# Shaping a nanobody to a helical site on a bacterial transposase

How can a binder's loops cover a helical surface where greasy side chains lie among charged and polar ones? Burying the hydrocarbon is favorable, but polar groups that lose their water need new partners. This site, on a bacterial protein annotated as a transposase with a putative helix-turn-helix domain, posed that problem.

Target sequence: MLKFSYKFRLYPNKTHLQKLESTLELSRELYNSALLHRISAWQKARYHVTYTEQANSLVEVKQVRPEFEEVHSQVLQDVLRRLDKNFRAFFRRLGNGEKPGFPRFKGRNWYKSFCYPQSGWQFLGDRKIQISKIGIIRVKVLVSMLLG

Starting nanobody (VHH): QVQLVETGGGLVQTGGSLRLSCKASGRTSIIAFVGWFRQAPGKERDFVAKIAWSGGSTTYADSVKGRFTISRDNASNMVYLLMNNLKPEDTAVYYCAATDIFFLGTESPEDYHYWGQGTQVTVSS

Predicted starting complex, target first:
């Protein structure tokens, strides 16, 4: 099966920009807090917190910090999945005798993307994309490529 | 970094009341819970009360239920502990503390990552 990738330039209005920036900031803070959670659990009890445990906590996270309701749930899940992948890579390198590189907290300049991995977006045609919690944004295709 | 500053401690007679205040500043976007702890001379820090940052969930130690009320002012990033019907055994240094987002529902001081410097409450006979 052939896979294709398309790169678009977004043309957001002021309201779109505010929501995009808020989504990035909330995603970064969630990532850093999830990292702290794993570090603390290991230091205190030698316990390896799992992706599933952290993802299941998102219901309660939204209750104590309602701002996270303004981010699509699969975007938040992807934040936690990125952290999990970084830990899996760290342990793989450690087990292979490689320089392991422990996962790091992310400053604002090091967290610049978020992902709708399955749902929450729809291409509307007419050079517009609908993005859940953000809005309908005009786009222009820049690049298409075959991924294999 | 989160900074927490307590005010409102002092000397009060048995049966009296005090209201402690905790001002949170800095990266308050990462706070899940704010709690109050107290440490009497020669004892460990004991849990007193906690409140979810949203304000919707409160928990109290059995020794203070019905006498103490924890509350939050959403607009000012202030958390309050209203202490009524104070007893000599309430004498302690009171600490405000906060958890990071993923530390939900804990009453253990080891799970609180940010601490104030404490305020003395003395209840005289």
């Amino acid at each position: 099966m052939l896979k294709f990738s398309y790169k678009f330039r977004l043309y957001p209005n002021k309201t779109h920009l505010q929501k995009l920036e808020s989504t990035l900031e909330l995603s970064r803070e969630l990532y850093n807090s999830a990292l702290l959670h794993r570090i603390s659990a290991w230091q205190k009890a030698r316990y390896h917190v799992t992706y599933t445990e952290q993802a299941n906590s998102l219901v309660e996270v939204k209750q104590v910090r309602p701002e996270f309701e303004e981010v699509h749930s699969q975007v938040l899940q992807d934040v936690l999945r990125r952290l999990d992948k970084n830990f899996r890579a760290f342990f793989r390198r450690l087990g292979n005798g490689e320089k392991p590189g422990f996962p790091r907290f992310k400053g604002r300049n090091w967290y610049k993307s978020f992902c709708y991995p399955q749902s929450g977006w729809q291409f509307l045609g007419d050079r517009k994309i609908q993005i859940s919690k953000i809005g309908i944004i005009r786009v222009k295709v820049l690049v298409s490529m075959l991924l294999g | 970094q989160v900074q927490l500053v307590e005010t409102g401690g002092g000397l009060v007679q048995t049966g009296g009341s005090l209201r402690l205040s905790c001002k949170a500043s800095g990266r308050t976007s990462i706070i899940a819970f704010v709690g109050w702890f107290r440490q009497a001379p020669g004892k460990e820090r004991d849990f007193v009360a906690k409140i979810a940052w949203s304000g919707g969930s409160t928990t109290y130690a059995d020794s203070v239920k019905g006498r103490f009320t924890i509350s939050r002012d959403n607009a000012s990033n202030m958390v309050y502990l209203l202490m009524n019907n104070l007893k000599p055994e309430d004498t302690a240094v009171y600490y405000c503390a906060a958890t990071d987002i993923f530390f939900l529902g804990t009453e253990s001081p080891e799970d609180y990552h940010y601490w104030g410097q404490g305020t003395q409450v003395t209840v005289s006979s």

Numbering runs sequentially along each chain, without an antibody scheme. All structures and binding effects here are computed estimates that only experiments could confirm. Each design mutated the best design so far and was compared with it.

The nanobody began with its first two binding loops, CDR1 and CDR2, against the target's Val64 and Arg65. Its third loop, CDR3, lay across the helical surface around the target's Ser33, Leu36 and His37.

## CDR3 and the neighboring CDR1 loop

The first design combined Ala32Leu in CDR1 with Phe102Leu in CDR3, and the predicted effect was strongly negative. Ala32 had only grazed the target's Val64, whereas Phe102 had filled a pocket lined by the target's Leu30, Ser33, Ala34, His37, Gln54, Ser57, Val61 and Leu80. The mutant could not be placed reliably on the target. Crowding at 32 or lost ring surface at 102 could have been responsible.

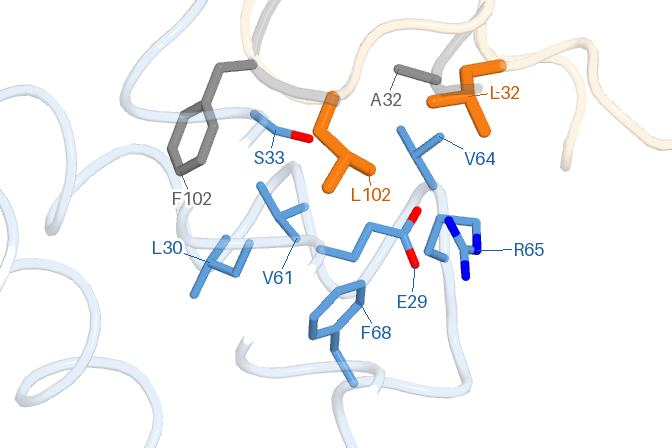
Phe102Leu and Ala32Leu near the target's Ser33, Val64 and Arg65, with old side chains gray, new ones orange and target residues blue. The close-ups each come from a single predicted structure, whose polar contacts are dashed; the text follows the consensus of the predictions, so the two can differ.

Ile101Leu with Phe102Ile, both in CDR3, also had a large negative predicted effect. Ile101 had rested against the target's Ser33, Val61 and Phe68, beside the Phe102 pocket, and no dependable binding arrangement emerged after the change. Both replacements were hydrophobic, which suggests that shape mattered as well as greasiness.

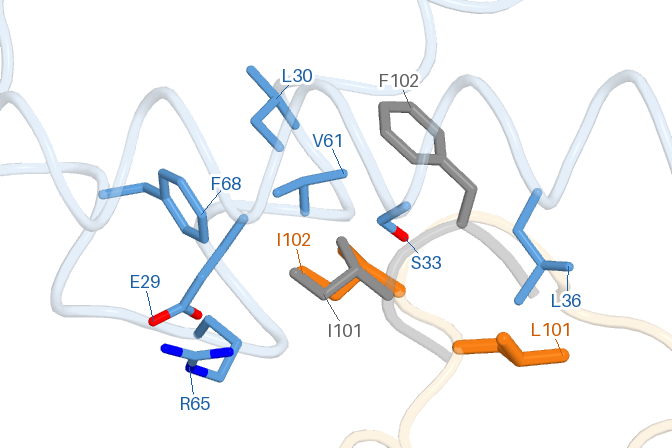
Phe102Ile and Ile101Leu with the target's Ser33, Val61 and Phe68.

For Thr28Asn in CDR1 with Asp100Glu in CDR3, the predicted effect was positive. Residue 28 kept its backbone hydrogen bond to the target's Arg65. Glu100 retained the hydrogen bond to the target's Ser33 and the contact with Leu36, though it no longer packed against Ser33, and the binder's Leu104 gained contact with the target's Val64. Glutamate's extra methylene may have let the loop sit more comfortably, but this design could not separate the mutations. Both were carried forward.

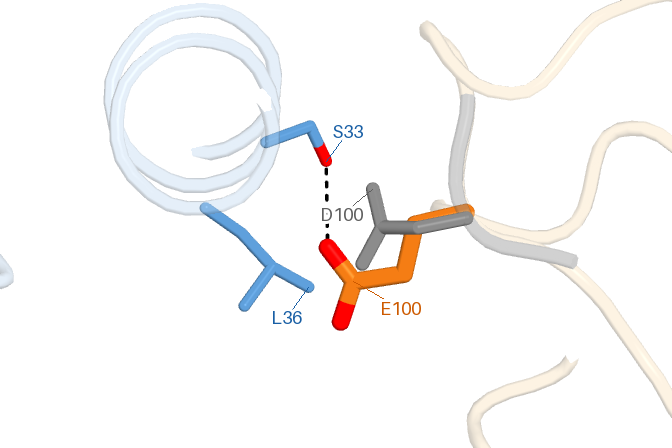
Asp100Glu beside the target's Ser33 and Leu36.

Phe103Ala, in CDR3, was strongly negative in its predicted effect. The ring had covered the target's Leu36, His37 and Ser40, and without it the model found no convincing complex. A methyl group presumably offered too little surface for that stretch of helix.

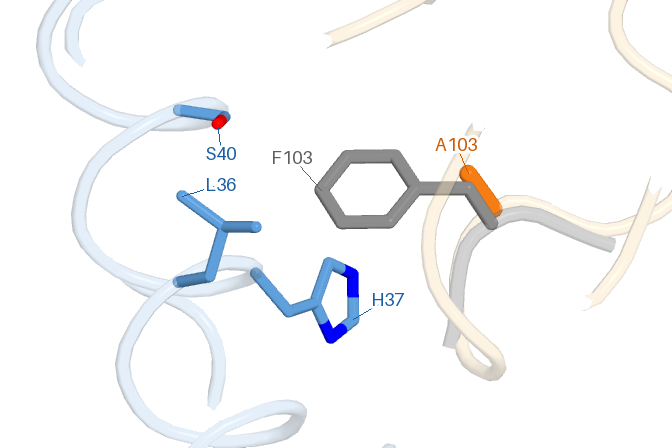
Phe103Ala facing the target's Leu36, His37 and Ser40.

A large negative predicted effect also followed Ile31Leu in CDR1. The backbone of Ile31 had hydrogen-bonded to the target's Arg65, which Leu31 merely brushed. The binder's Arg27 also came near the target's Arg108, bringing positive charges together. Isoleucine branches closer to the backbone than leucine, so it may have held the loop in a shape suited to that bond.

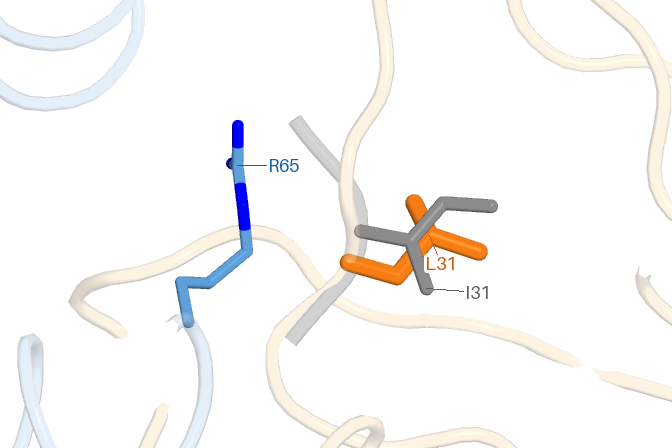
Ile31Leu beside the target's Arg65.

Next came Phe102Trp and Ser108Thr in CDR3, with a negative predicted effect. The larger ring left most of the pocket, lying against the target's Ser33, Val61, Val64 and Arg65, with a backbone hydrogen bond to Ser33. The nanobody shifted and made some new contacts, but Asn28 and Ile31 lost their bonds to the target's Arg65, and Ile30 left its Glu29. Those losses may have outweighed the gains. Residue 108 only skimmed the target's Lys44 in either form.

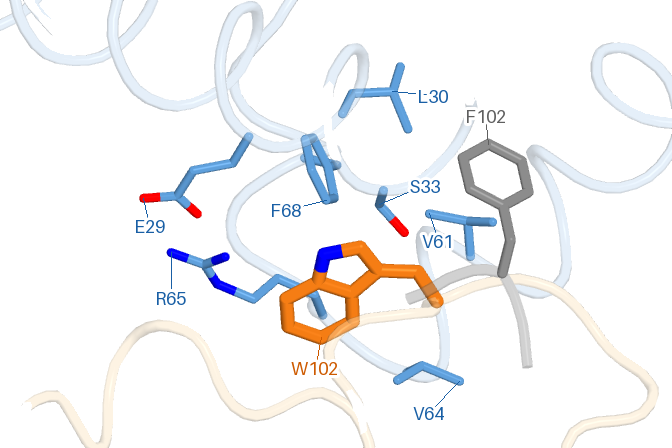
Phe102Trp among the target's Ser33, Val61, Val64 and Arg65.

The predicted effect of Ile101Tyr with Leu104Ile, again in CDR3, was strongly negative. Ile101's contacts with the target's Ser33, Val61 and Phe68, and Leu104's with Glu60 and Val64, gave way to an uncertain placement. A bulky, hydroxyl-bearing ring might have fitted poorly at 101, or the altered branching at 104 might have strained the loop.

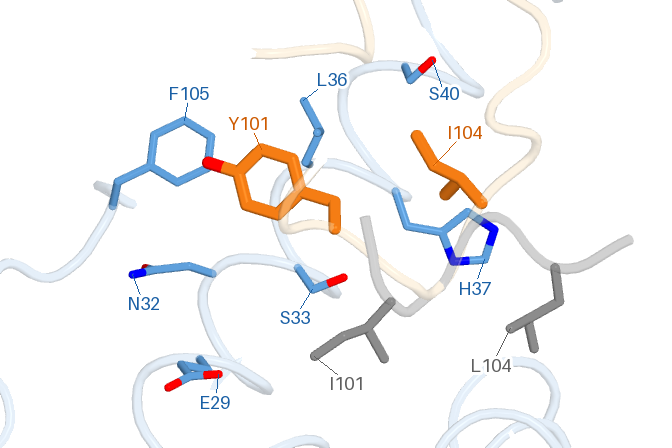
Ile101Tyr and Leu104Ile with the target's Ser33, Leu36 and His37.

## The rim of the interface

Asn28Thr in CDR1 with Gly105Ser in CDR3 had an essentially neutral predicted effect, and neither was kept. Thr28 made the same backbone hydrogen bond to the target's Arg65, while Ser105 lost glycine's faint contact with its Glu60. This hinted that asparagine had contributed little to the earlier gain.

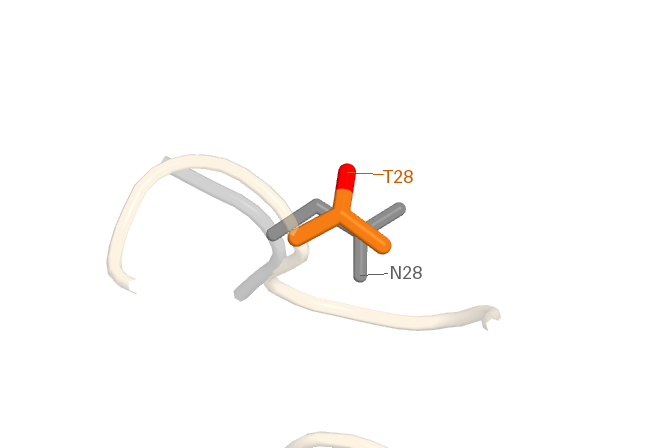
Asn28Thr, with no target residue close enough to be drawn.

His113Gln, near the end of CDR3, had a positive predicted effect and was carried forward. Histidine had leaned on the target's Leu36, whereas glutamine only grazed it, and the binder's Leu104 lost contact with the target's Val64. These reduced contacts do not explain the improvement.

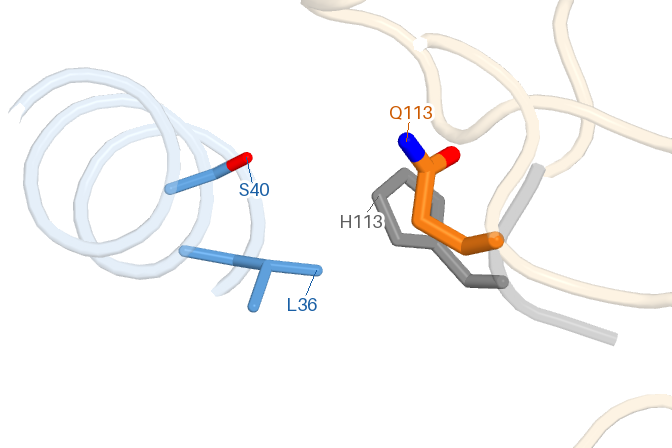
His113Gln near the target's Leu36 and Ser40.

## The helical face beneath CDR3

Glu100Asp restored the original CDR3 residue, and its predicted effect was strongly negative. Aspartate still hydrogen-bonded to the target's Ser33 and lay against Ser33 and Leu36, but the whole nanobody shifted. The binder's Ser29, Phe33 and Ser54 lost contacts with the target's Arg65, Val64 and Pro66, respectively, and its Arg27 approached the like-charged Arg65. New bonds from Asn28 to the target's Arg28 and Asn32 did not compensate. Made alone, this mutation suggested that glutamate's length helped position the other loops.

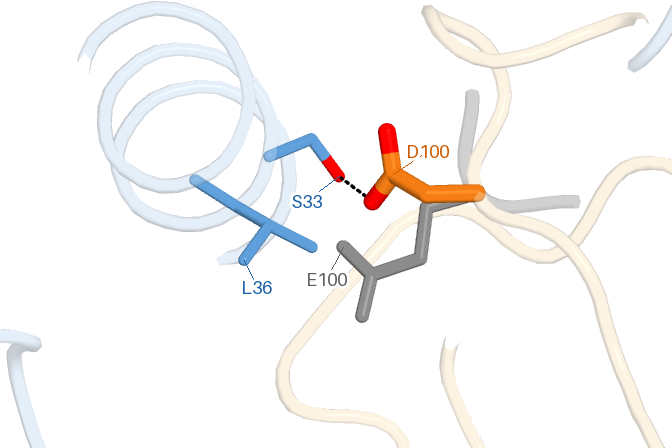
Glu100Asp beside the target's Ser33 and Leu36.

Pairing Ser29Trp in CDR1 with Phe103Met in CDR3 gave a large negative predicted effect. Ser29 had hydrogen-bonded to the target's Glu29 and, through its backbone, to Arg65, while Phe103 had covered the target's Leu36, His37 and Ser40. The mutant had no well-defined placement. Losing a small hydroxyl-bearing residue or a rigid ring could each explain that.

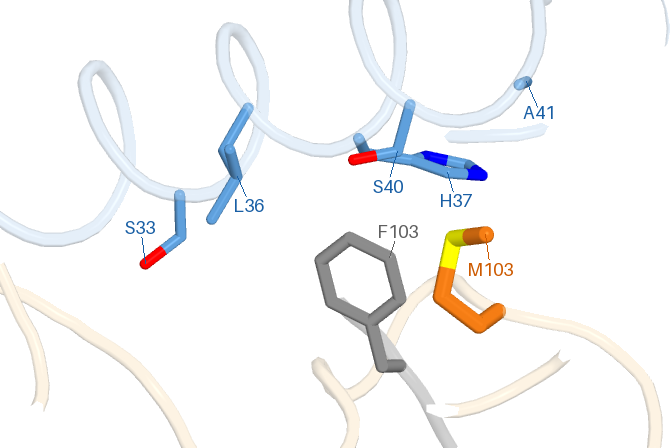
Phe103Met with the target's Leu36, His37 and Ser40.

When Glu100Asp was joined by Glu110Asp, also in CDR3, the predicted effect was again strongly negative. Asp100 kept its bond to the target's Ser33, but the shorter Asp110 scarcely reached the target's Lys44, against which glutamate had rested. The nanobody shifted, gaining contacts through Asn28 and Ile30 but losing the Asp111 salt bridge to Lys44 and the contacts of Ser29 and Phe33 with the target's Arg65 and Val64. Since Glu100Asp had been so costly alone, the share due to Asp110 was unclear.

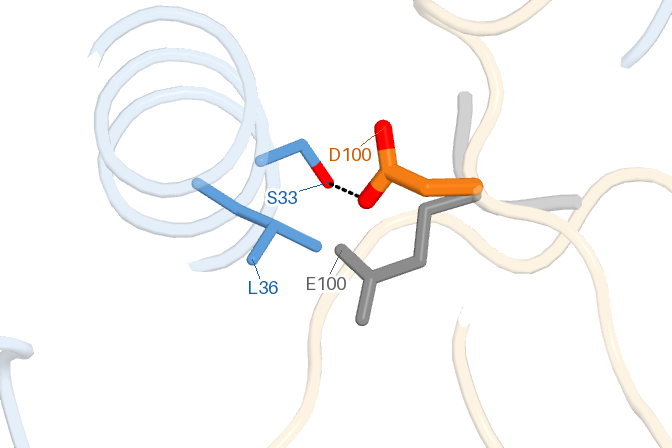
Glu100Asp next to the target's Ser33 and Leu36.

Phe33Ile in CDR1 with Phe103Tyr in CDR3 was strongly negative in the predictions. Phe33 had lain against the target's Val64, and Phe103 against its Leu36, His37 and Ser40, but the new complex could not be modelled with confidence. Isoleucine offers less surface, and tyrosine's hydroxyl is costly to bury without a partner, so either may have contributed.

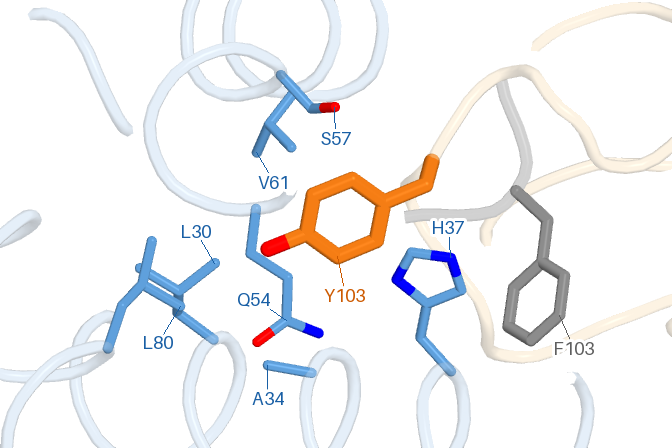
Phe103Tyr with the target's Leu30, Ala34, His37 and Val61.

With Phe33Ile and Phe102Arg together, the predicted effect was likewise large and negative. The rings that had met the target's Val64 and filled its pocket were both gone, and no reliable arrangement remained. Arginine probably suited neither the largely uncharged pocket nor the target's nearby Arg65, although the change at 33 could also have been responsible.

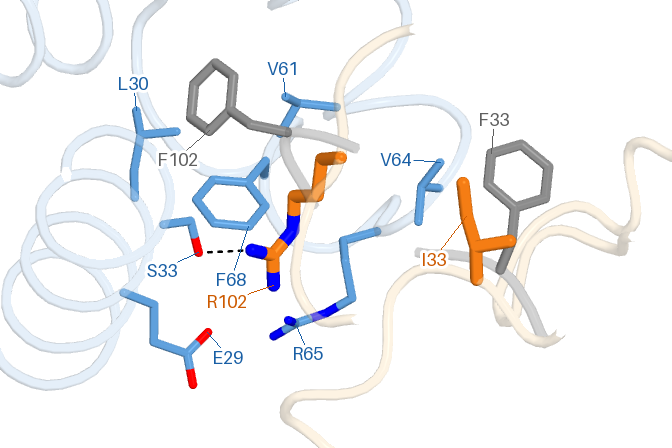
Phe102Arg and Phe33Ile near the target's Val61, Val64 and Arg65.

## The ends of the helices and their surroundings

Leu104Met in CDR3 had a negative predicted effect. Methionine kept leucine's contact with the target's Glu60 and added Val61, which the binder's Ile101 now touched too. The added contacts do not account for the outcome, though immobilizing a more flexible side chain may have carried a cost.

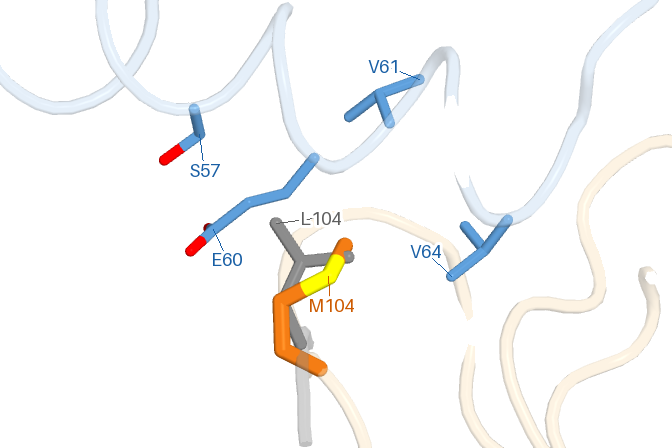
Leu104Met near the target's Glu60, Val61 and Val64.

For Phe102Leu with Glu110Leu, both in CDR3, the predicted effect was positive, and both were kept. Leu102 lay against the target's Ser33, Val61, Val64, Arg65 and Phe68, with a backbone hydrogen bond to Ser33. The binder's Phe103 took over most of the vacated pocket, and Ile101 covered the target's Leu36 and His37.

Leu110 retained contact with the target's Lys44, added Gln43 and made a backbone hydrogen bond to Ser40, probably exploiting the hydrocarbon stems of lysine and glutamine. The binder's Ser108 also settled against Lys44, while Leu104 left the target's Glu60. Neither mutation can take sole credit. Phe102Leu had fared very differently alongside Ala32Leu, so its surroundings evidently mattered.

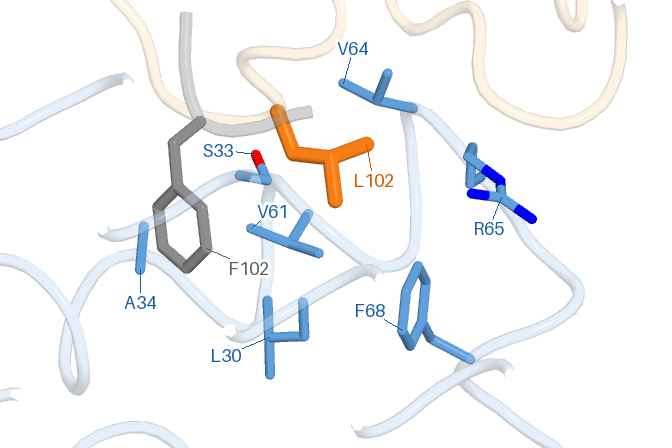
Phe102Leu among the target's Ser33, Val61, Val64, Arg65 and Phe68.

The predicted effect of Ser54Gly in CDR2 was neutral, and serine was retained. Its hydrogen bond to the backbone of the target's Val64 gave way to a glancing contact, while the binder's Leu104 regained the target's Glu60. The bond was apparently dispensable, or its loss was offset.

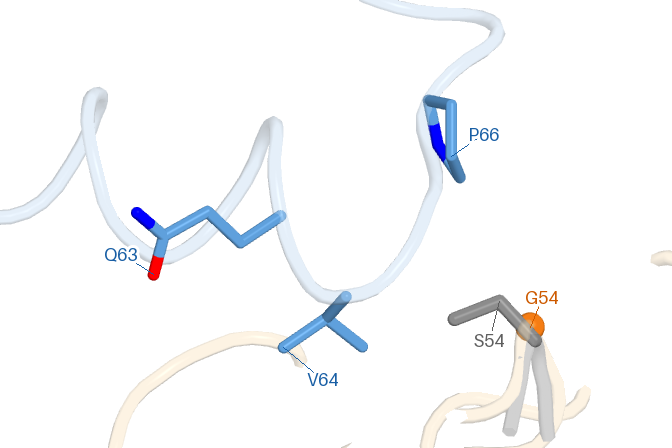
Ser54Gly beside the target's Gln63, Val64 and Pro66.

## What this surface asks of a binder

The best design overall carried Thr28Asn, Asp100Glu, Phe102Leu, Glu110Leu and His113Gln. Its interface was modelled confidently, and its predicted binding was far better than that of the starting nanobody.

Final sequence: QVQLVETGGGLVQTGGSLRLSCKASGRNSIIAFVGWFRQAPGKERDFVAKIAWSGGSTTYADSVKGRFTISRDNASNMVYLLMNNLKPEDTAVYYCAATEILFLGTESPLDYQYWGQGTQVTVSS

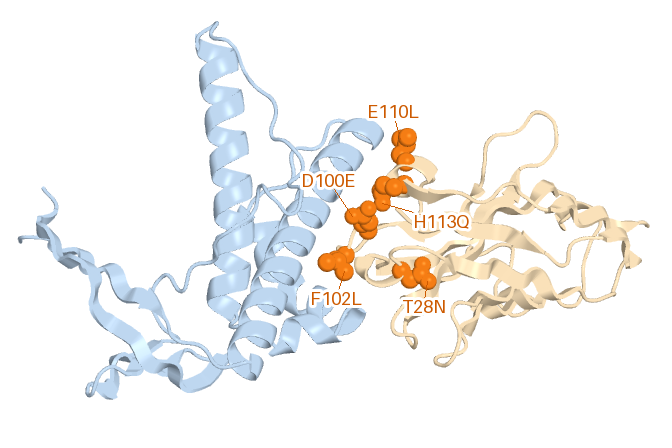
The final complex, with the target pale blue, the binder pale orange and side chains differing from the start shown as orange spheres.

The predictions favor a hydrophobic CDR3 core with a phenylalanine in the pocket around the target's Leu30, Ala34, His37 and Val61. Phe103 finally served that role, flanked by Ile101 on the target's Leu36 and Leu102 against its Val64 and Phe68. They prefer glutamate to aspartate at binder position 100 and glutamine to histidine at 113. Near the target's Lys44, they favor a nonpolar Leu110, tested only with Leu102, beside the salt-bridging Asp111.

In CDR1, they favor keeping Ile31, a backbone hydrogen bond to the target's Arg65, and Phe33 against its Val64. Binder positions 28 and 54 appeared more tolerant. The predictions argue against stripping the ring from 103, methionine at 104 and, less certainly, tryptophan or arginine at 102. Above all, they disfavor changes that preserve a local contact while displacing the other loops.